# Editing a nanobody against a Paraglaciecola MliC family protein

The surface in question, on an MliC family protein from Paraglaciecola, is formed by β-strands, adjoining loops and a short helical stretch. It mixes aromatic side chains with charged ones and with glycines that leave the backbone accessible.

Target sequence: MFRFHKKYILLIVSMVLTACGQSTEMTSEQEYYEVTYDCERGQPILVHFYKEQELAELIREGQVTELKQEPSASGYYYTNMKVSIRGKGNELTLEIGRMAAITCRAR

Starting nanobody (VHH): DVQLVESGGGLVQPGGSLRLSCAASGRTFRLAIFGWFRQAPGKAREFVVAINDKGRTKDAVSLEGRFTISRDNAKNTVYLQINSLRPEDTAVYYCASDPFGSLSDVEEESDYIYWGQGTLVTVSS

In silico complex, binder last:
Amino acid sequence: MFRFHKKYILLIVSMVLTACGQSTEMTSEQEYYEVTYDCERGQPILVHFYKEQELAELIREGQVTELKQEPSASGYYYTNMKVSIRGKGNELTLEIGRMAAITCRAR
Amino acid sequence: DVQLVESGGGLVQPGGSLRLSCAASGRTFRLAIFGWFRQAPGKAREFVVAINDKGRTKDAVSLEGRFTISRDNAKNTVYLQINSLRPEDTAVYYCASDPFGSLSDVEEESDYIYWGQGTLVTVSS
Repeated sequence: MFRFHKKYILLIVSMVLTACGQSTEMTSEQEYYEVTYDCERGQPILVHFYKEQELAELIREGQVTELKQEPSASGYYYTNMKVSIRGKGNELTLEIGRMAAITCRAR
Repeated sequence: DVQLVESGGGLVQPGGSLRLSCAASGRTFRLAIFGWFRQAPGKAREFVVAINDKGRTKDAVSLEGRFTISRDNAKNTVYLQINSLRPEDTAVYYCASDPFGSLSDVEEESDYIYWGQGTLVTVSS
């Protein structure tokens, strides 16, 4: 009796884990906007906006930085506490640490 | 990148109607807002009408409701229906798109990231 219950529980756990693994693959393709910006200083930047996931990827000088969306009265605001982007329409403001803000415009 | 291609412009008579199309490329059509602008010869480009991702619209008050925007997400296409055409409607008509606008932020050119090349509408007797 005890061995039968243990085997049954293990089989259920294995089937659940297999199903979860397959469902993860179904979410690998996410919709995003890609925008290239020309900045007043430095190299152009590329941003991937994952609007539904409330994430952005800042691609700058070969580095990818993940940013999380935070509340904004207008437009968008994405940050990881050291790097932020905020903007509306074709304008983006980039802030990195304590550096002066950098204004960028959609190419 | 998103590309917008307008079509359907041409020569029409006053009082007639015309439907313009804006074909959008890219995976994010359903999330974007779209607007129509026009530029008459010798004038600044002006806002006509916009539609958000939920199908709500805002039009320029001065155009008296003669311009109707719609969208077909299955075809990745935005339309502009122009009724009761007048000679002053002669202009190049542009489609524009933005992923982050609200309907309170649709009337300025700087509210949009992507622009089409335009299609000419000529209204003559």

Nothing here is measured: the structures are computed, and every verdict on binding rests on a predicted interface. Numbering runs sequentially along each chain and follows no antibody scheme. Each mutant is built on the baseline, the best design so far. The first baseline is the starting nanobody, whose position on the target is uncertain.

## Asn30 and Gly102

With asparagine in place of Arg30 in CDR1 and glycine in place of Ser102 in CDR3, the mutant ranks lower. Neither design docks reliably, so contacts cannot explain the drop. Both edits are discarded.

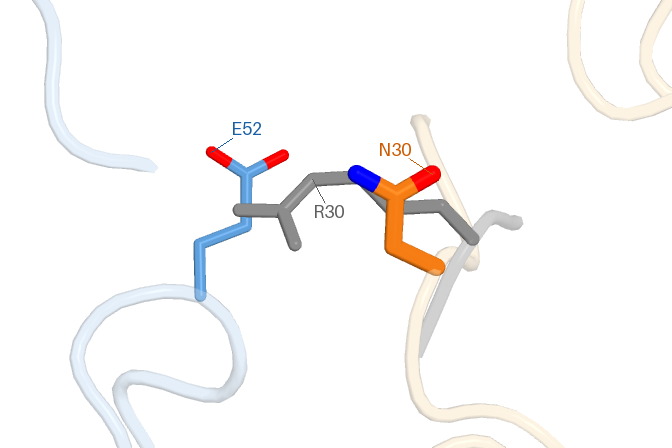
Asparagine in place of Arg30 near target Glu52, in an overlay with the old side chain gray, the new one orange and target residues blue. Only one of the repeated predictions is pictured each time, with dashes for its possible hydrogen bonds; the text counts only contacts that most of the models share.

## Val28 and Ile105

Valine in place of Thr28 in CDR1, with isoleucine in place of Asp105 in CDR3, is expected to reduce affinity. Both swap polar groups for hydrophobic ones, but the docking remains too uncertain to suggest a cause. The baseline stays.

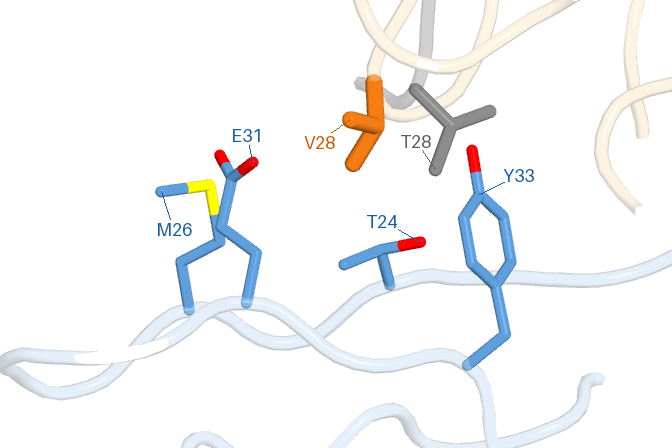
Valine in place of Thr28, overlaid near target Met26, Glu31 and Tyr33.

## Pro102 and Glu105

Proline in place of Ser102 and glutamate in place of Asp105 leave the ranking about level. Restricting the CDR3 backbone and lengthening an acidic side chain still yields no dependable pose, and neither edit is kept.

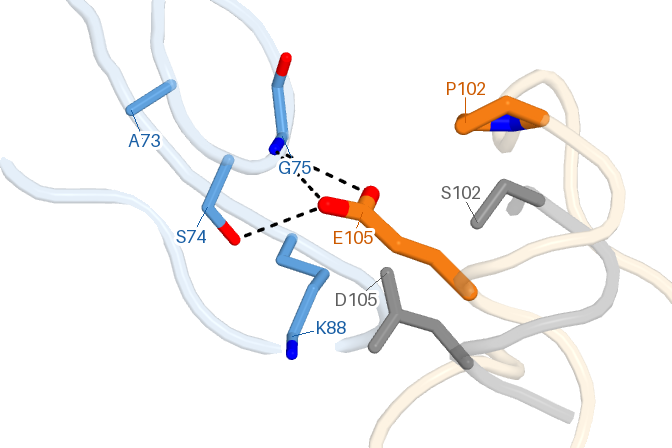
Proline in place of Ser102 and glutamate in place of Asp105, with target Ala73, Ser74, Gly75 and Lys88.

## Leu32

Leucine in place of Ala32 in CDR1 ranks far higher. The nanobody now settles into a defined pose, with Leu32 against target Tyr33. A branched hydrocarbon can cover an aromatic ring that alanine's methyl group may scarcely reach, which plausibly anchors the loop. This single edit makes the new baseline.

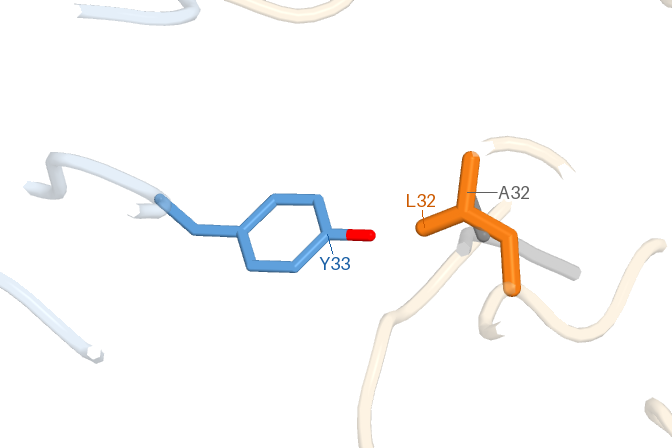
Leucine in place of Ala32 beside target Tyr33.

## Lys102, Thr111, Leu113 and Trp114

This CDR3 mutant has lysine in place of Ser102, threonine in place of Asp111, leucine in place of Ile113 and tryptophan in place of Tyr114. It is expected to enhance affinity greatly.

Lys102 hydrogen-bonds to the backbone of target Gly75, whereas serine had no consistent partner. Trp114 lays its larger ring against target Tyr33, which tyrosine only grazed. Leu113 keeps isoleucine's packing on target Gly89 and Asn90, and Thr111, like aspartate, only brushes target Lys88 and Gly89.

Elsewhere, binder Asp53 and Glu108 gain salt bridges to target Lys51 and Lys88, respectively, while binder Ser110 loses a backbone hydrogen bond to target Asn90. The credit cannot be divided, and all four edits enter the baseline.

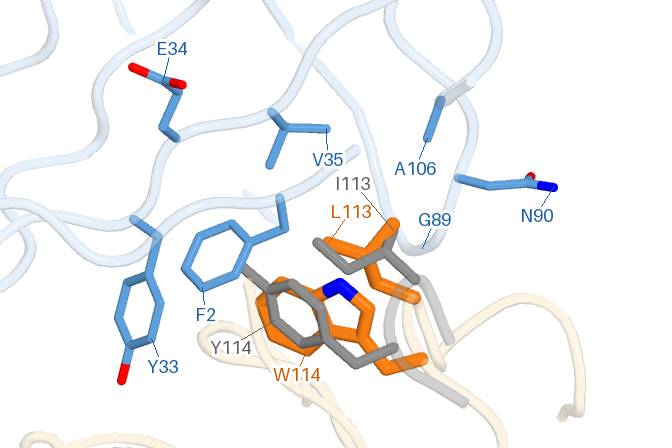
Leucine in place of Ile113 and tryptophan in place of Tyr114, with target Tyr33, Gly89 and Asn90.

## Arg32, Gln53, Lys98 and Leu100

Arginine in place of Leu32, glutamine in place of Asp53, lysine in place of Asp98 and leucine in place of Phe100 together rank much lower. The pose becomes unreliable.

In the baseline, Leu32 covers target Tyr33, Asp53 in CDR2 pairs with target Lys51, and Asp98 skims target Gly89. Phe100 in CDR3 nestles among target Phe49, Lys51, Gly75, Tyr76 and Tyr78. Disturbing this packing while adding positive charge against a lysine-bearing surface could explain the loss, though no edit is isolated. None is retained.

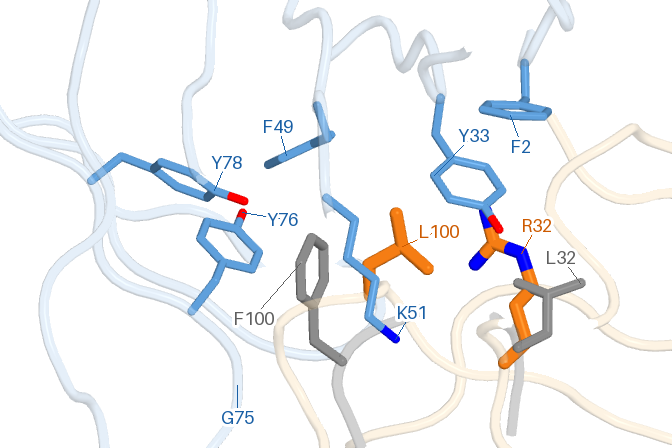
Leucine in place of Phe100 and arginine in place of Leu32, overlaid on the baseline pose with target Tyr33, Phe49, Tyr76 and Tyr78.

## Pro111

A large drop in affinity is expected from proline in place of Thr111. Proline presses on target Lys88, which threonine only brushed, but binder Phe100 loses its packing with target Lys51, Gly75 and Tyr78. The rigid backbone probably shifts CDR3, so that a local gain costs more elsewhere. Threonine stays.

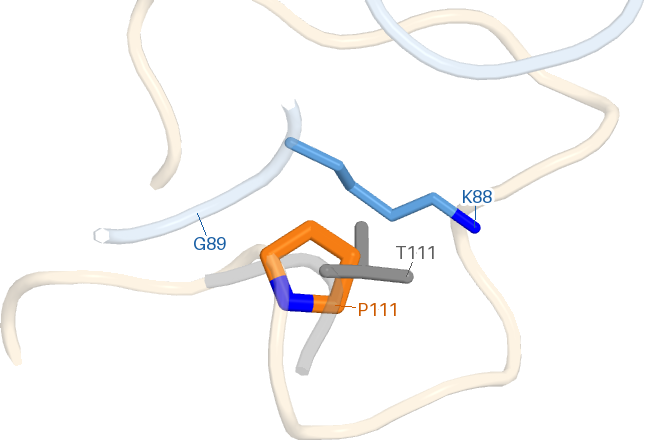
Proline in place of Thr111 beside target Lys88 and Gly89.

## Ala33 and Ala101

With alanine in place of Ile33 in CDR1 and alanine in place of Gly101 in CDR3, the mutant ranks higher. Neither position touches the target consistently, before or after. Binder Thr111 gains a backbone-to-backbone hydrogen bond with target Gly89, while binder Thr28 loses packing on target Tyr33 and binder Asp105 loses a hydrogen bond to target Ser74.

The benefit seems indirect, perhaps through loop shape, since alanine is smaller than isoleucine and less flexible than glycine. Both edits join the baseline.

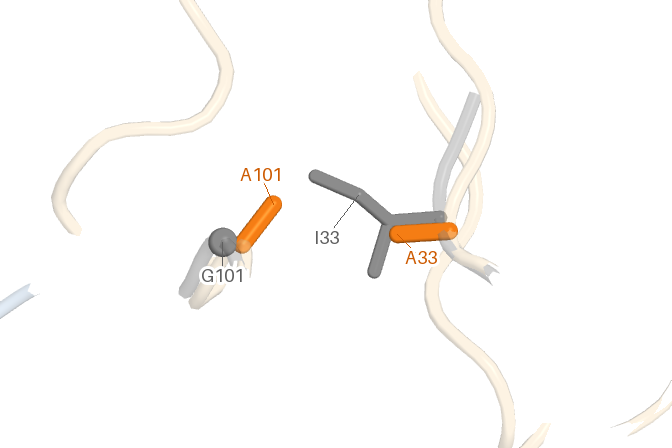
Alanine in place of Ile33 and of Gly101, with no target residue close enough to draw.

## Pro31

Proline in place of Leu31 in CDR1 is expected to reduce affinity sharply. Leucine lies against target Tyr33, Lys51 and Glu52 and hydrogen-bonds to Lys51 through its backbone; proline sustains none of this. Binder Val2, Arg27 and Thr28 also lose contacts with target Tyr33, despite new contacts elsewhere. Proline likely distorts CDR1 as well as removing a well-placed side chain, and it is discarded.

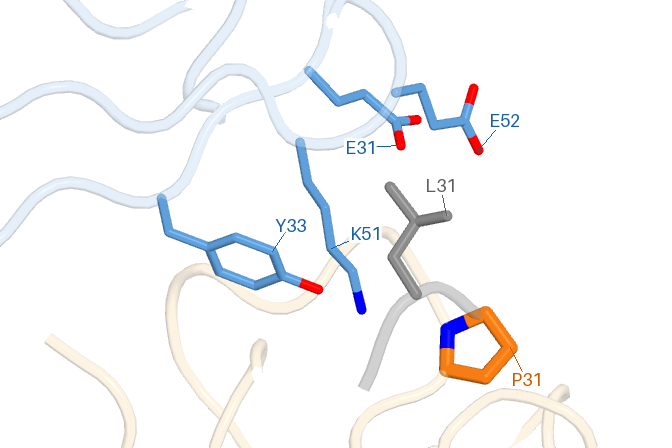
Proline in place of Leu31, with target Tyr33, Lys51 and Glu52.

## Val28 and Leu110

Expected affinity is essentially unchanged by valine in place of Thr28 and leucine in place of Ser110. Valine keeps the backbone hydrogen bond to target Tyr33, which needs no side-chain hydroxyl, and adds packing on target Glu31. Leu110 stays as peripheral to target Lys88 and Gly89 as serine. Even a new salt bridge from binder Asp105 to target Lys88 brings no net gain, so the baseline stands.

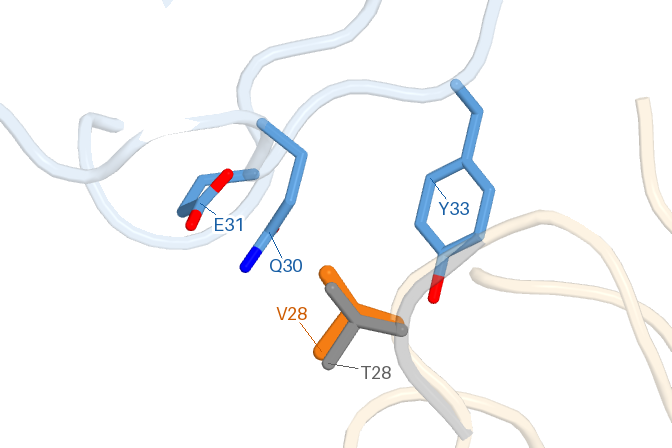
Valine in place of Thr28, with target Gln30, Glu31 and Tyr33.

## Lys27, Met31, Leu99 and Leu100

The mutant with lysine in place of Arg27, methionine in place of Leu31, leucine in place of Pro99 and leucine in place of Phe100 ranks far lower.

Lys27 gives up arginine's packing on target Tyr32 and Tyr33 and approaches the like charge of target Lys6. Met31 holds target Lys51 and Glu52 but misses Tyr33. Leu99 preserves proline's contacts with target Tyr33 and Lys51. Leu100 still meets target Phe49 and Tyr76 but no longer Lys51, Gly75 or Tyr78. Thinner coverage of the aromatic residues is a likely shared cause, and all four edits are dropped.

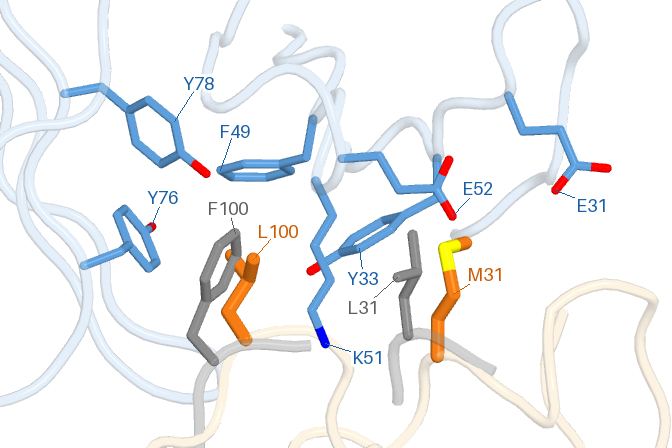
Leucine in place of Phe100 and methionine in place of Leu31, with target Tyr33, Phe49, Lys51, Tyr76 and Tyr78.

## Arg99 and His113

Arginine in place of Pro99 and histidine in place of Leu113 are expected to reduce affinity substantially. No trustworthy pose remains. Pro99 normally rests on target Tyr33 and bonds through its backbone to target Lys51, where arginine could bring crowding and repulsion. Histidine may also suit target Gly89 and Asn90 less well than leucine. Either could be responsible, and neither is kept.

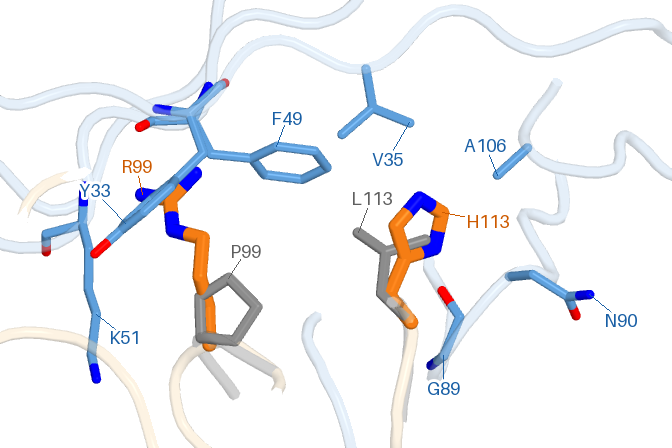
Arginine in place of Pro99 and histidine in place of Leu113, overlaid on the baseline pose with target Tyr33, Lys51, Gly89 and Asn90.

## Phe112

Phenylalanine in place of Tyr112 in CDR3 ranks about the same. Either ring only skims target Gly89, so the hydroxyl appears dispensable. Small contact changes around target Ser72, Ala73 and Ser74 bring no net benefit, and the baseline keeps tyrosine.

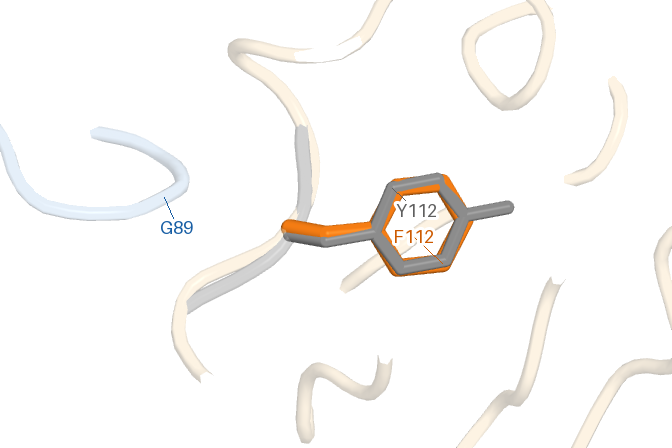
Phenylalanine in place of Tyr112 near target Gly89.

## Ile27 and Trp98

Isoleucine in place of Arg27, combined with tryptophan in place of Asp98, ranks much lower. Ile27 keeps target Tyr33 but loses Tyr32, and binder Val2 also leaves target Tyr33. Trp98 reaches target Tyr76 and Lys88, whereas aspartate only skimmed Gly89. Its bulk may unsettle the fit, or the lost arginine may matter more. Both edits are set aside.

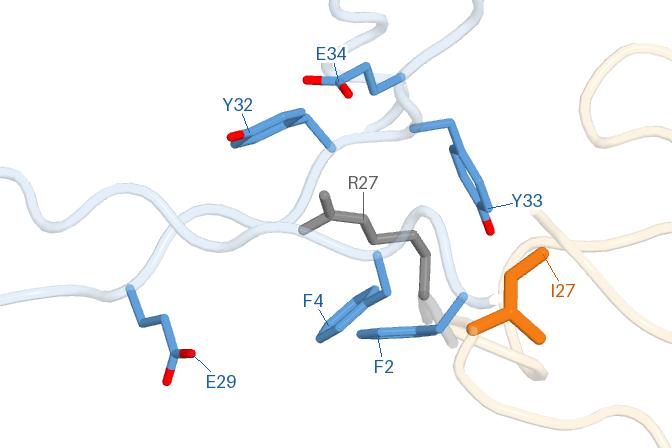
Isoleucine in place of Arg27, with target Tyr32, Tyr33 and Glu34.

## Asn30 and Phe102

With asparagine in place of Arg30 and phenylalanine in place of Lys102, expected affinity falls steeply. Neutral asparagine forfeits the salt bridge to target Glu52. Phenylalanine spreads over target Ser72, Ala73 and Ser74 but cannot reproduce lysine's hydrogen bond to the Gly75 backbone. Binder Arg27 also slips off target Tyr33. The added packing apparently fails to repay these losses, and the baseline is unchanged.

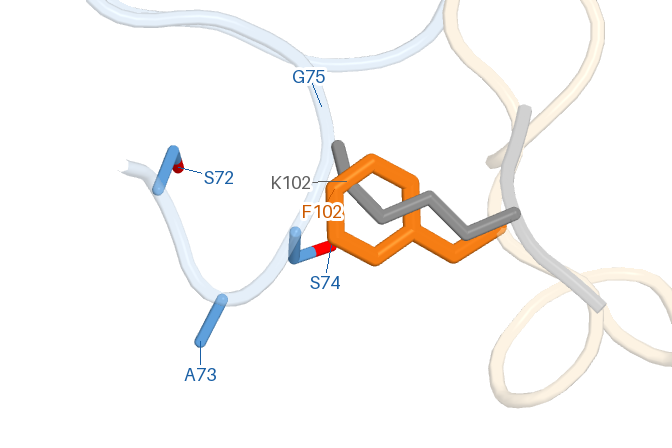
Phenylalanine in place of Lys102, with target Ser72, Ala73, Ser74 and Gly75.

## Arg32, Ile108, Asn110 and Thr113

Arginine in place of Leu32, isoleucine in place of Glu108, asparagine in place of Ser110 and threonine in place of Leu113 give a far lower rank.

Arg32 only grazes target Tyr33, which binder Arg27 also leaves, and Ile108 loses the salt bridge to target Lys88. Thr113 trades packing on target Gly89 and Asn90 for a hydrogen bond to the Gly89 backbone, while position 110 remains marginal. Lost packing and charge pairing probably both contribute. None of the edits carries forward.

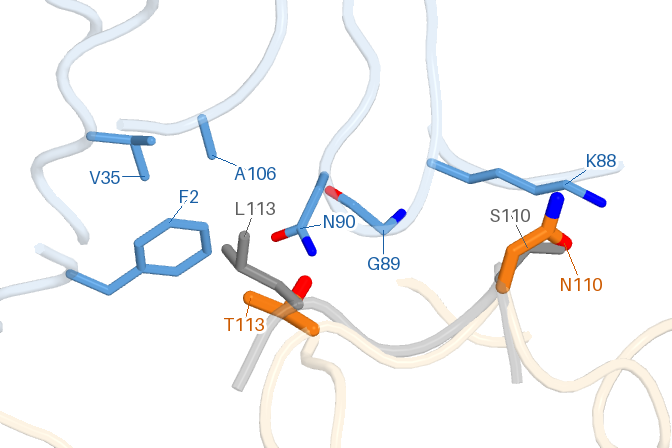
Threonine in place of Leu113 and asparagine in place of Ser110, with target Lys88, Gly89 and Asn90.

## Lys111

Lysine in place of Thr111 is expected to reduce affinity greatly. The backbone hydrogen bond to target Gly89 disappears, and the new side chain lies against target Lys88, bringing positive charges together. Binder Glu108 also loses its salt bridge to that lysine. Repulsion is the likely cause, and threonine remains.

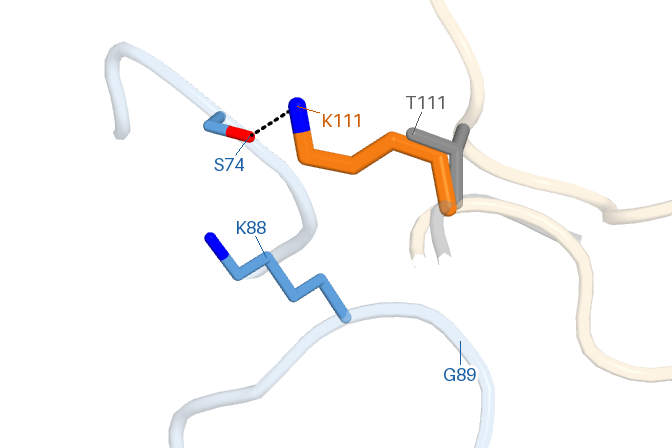
Lysine in place of Thr111, with target Ser74, Lys88 and Gly89.

## The resulting design

The best design carries Leu32, Ala33, Ala101, Lys102, Thr111, Leu113 and Trp114. It ranks far higher than the start, and its interface is predicted with confidence.

Final sequence: DVQLVESGGGLVQPGGSLRLSCAASGRTFRLLAFGWFRQAPGKAREFVVAINDKGRTKDAVSLEGRFTISRDNAKNTVYLQINSLRPEDTAVYYCASDPFAKLSDVEEESTYLWWGQGTLVTVSS

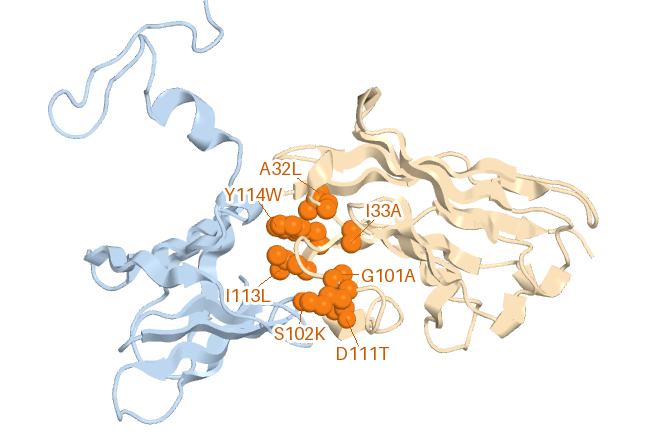
The final complex, with the target pale blue, the binder pale orange and side chains that differ from the start as orange spheres.

## What this target wants from a binder

The predictions favor thorough coverage of target Tyr33. Binder Leu32 has the clearest individual support, and Val2, Arg27, Leu31, Pro99 and Trp114 also gather around that ring. A second patch, around target Phe49, Tyr76 and Tyr78, appears to suit an aromatic side chain at binder position 100, since phenylalanine covers more of it than leucine.

Around this packing, the models favor complementary charges: binder Arg30 with target Glu52, binder Asp53 with target Lys51, and binder Glu108 with target Lys88. At the target's glycines, they favor a long hydrogen-bond donor such as Lys102 for Gly75, and Thr111's backbone and Leu113's hydrocarbon for Gly89. Evidence for most of these comes from combined edits, as does the preference for alanine at binder positions 33 and 101.

The predictions argue most directly against proline at binder positions 31 and 111 and against lysine at 111, beside target Lys88. Arginine at 32 or 99 is also suspect, though never tested alone. Binder positions 28, 110 and 112 tolerate the substitutions tried in the neutral mutants, but extra contacts alone do not ensure a better predicted affinity, least of all when coverage of the target's aromatic residues is given up.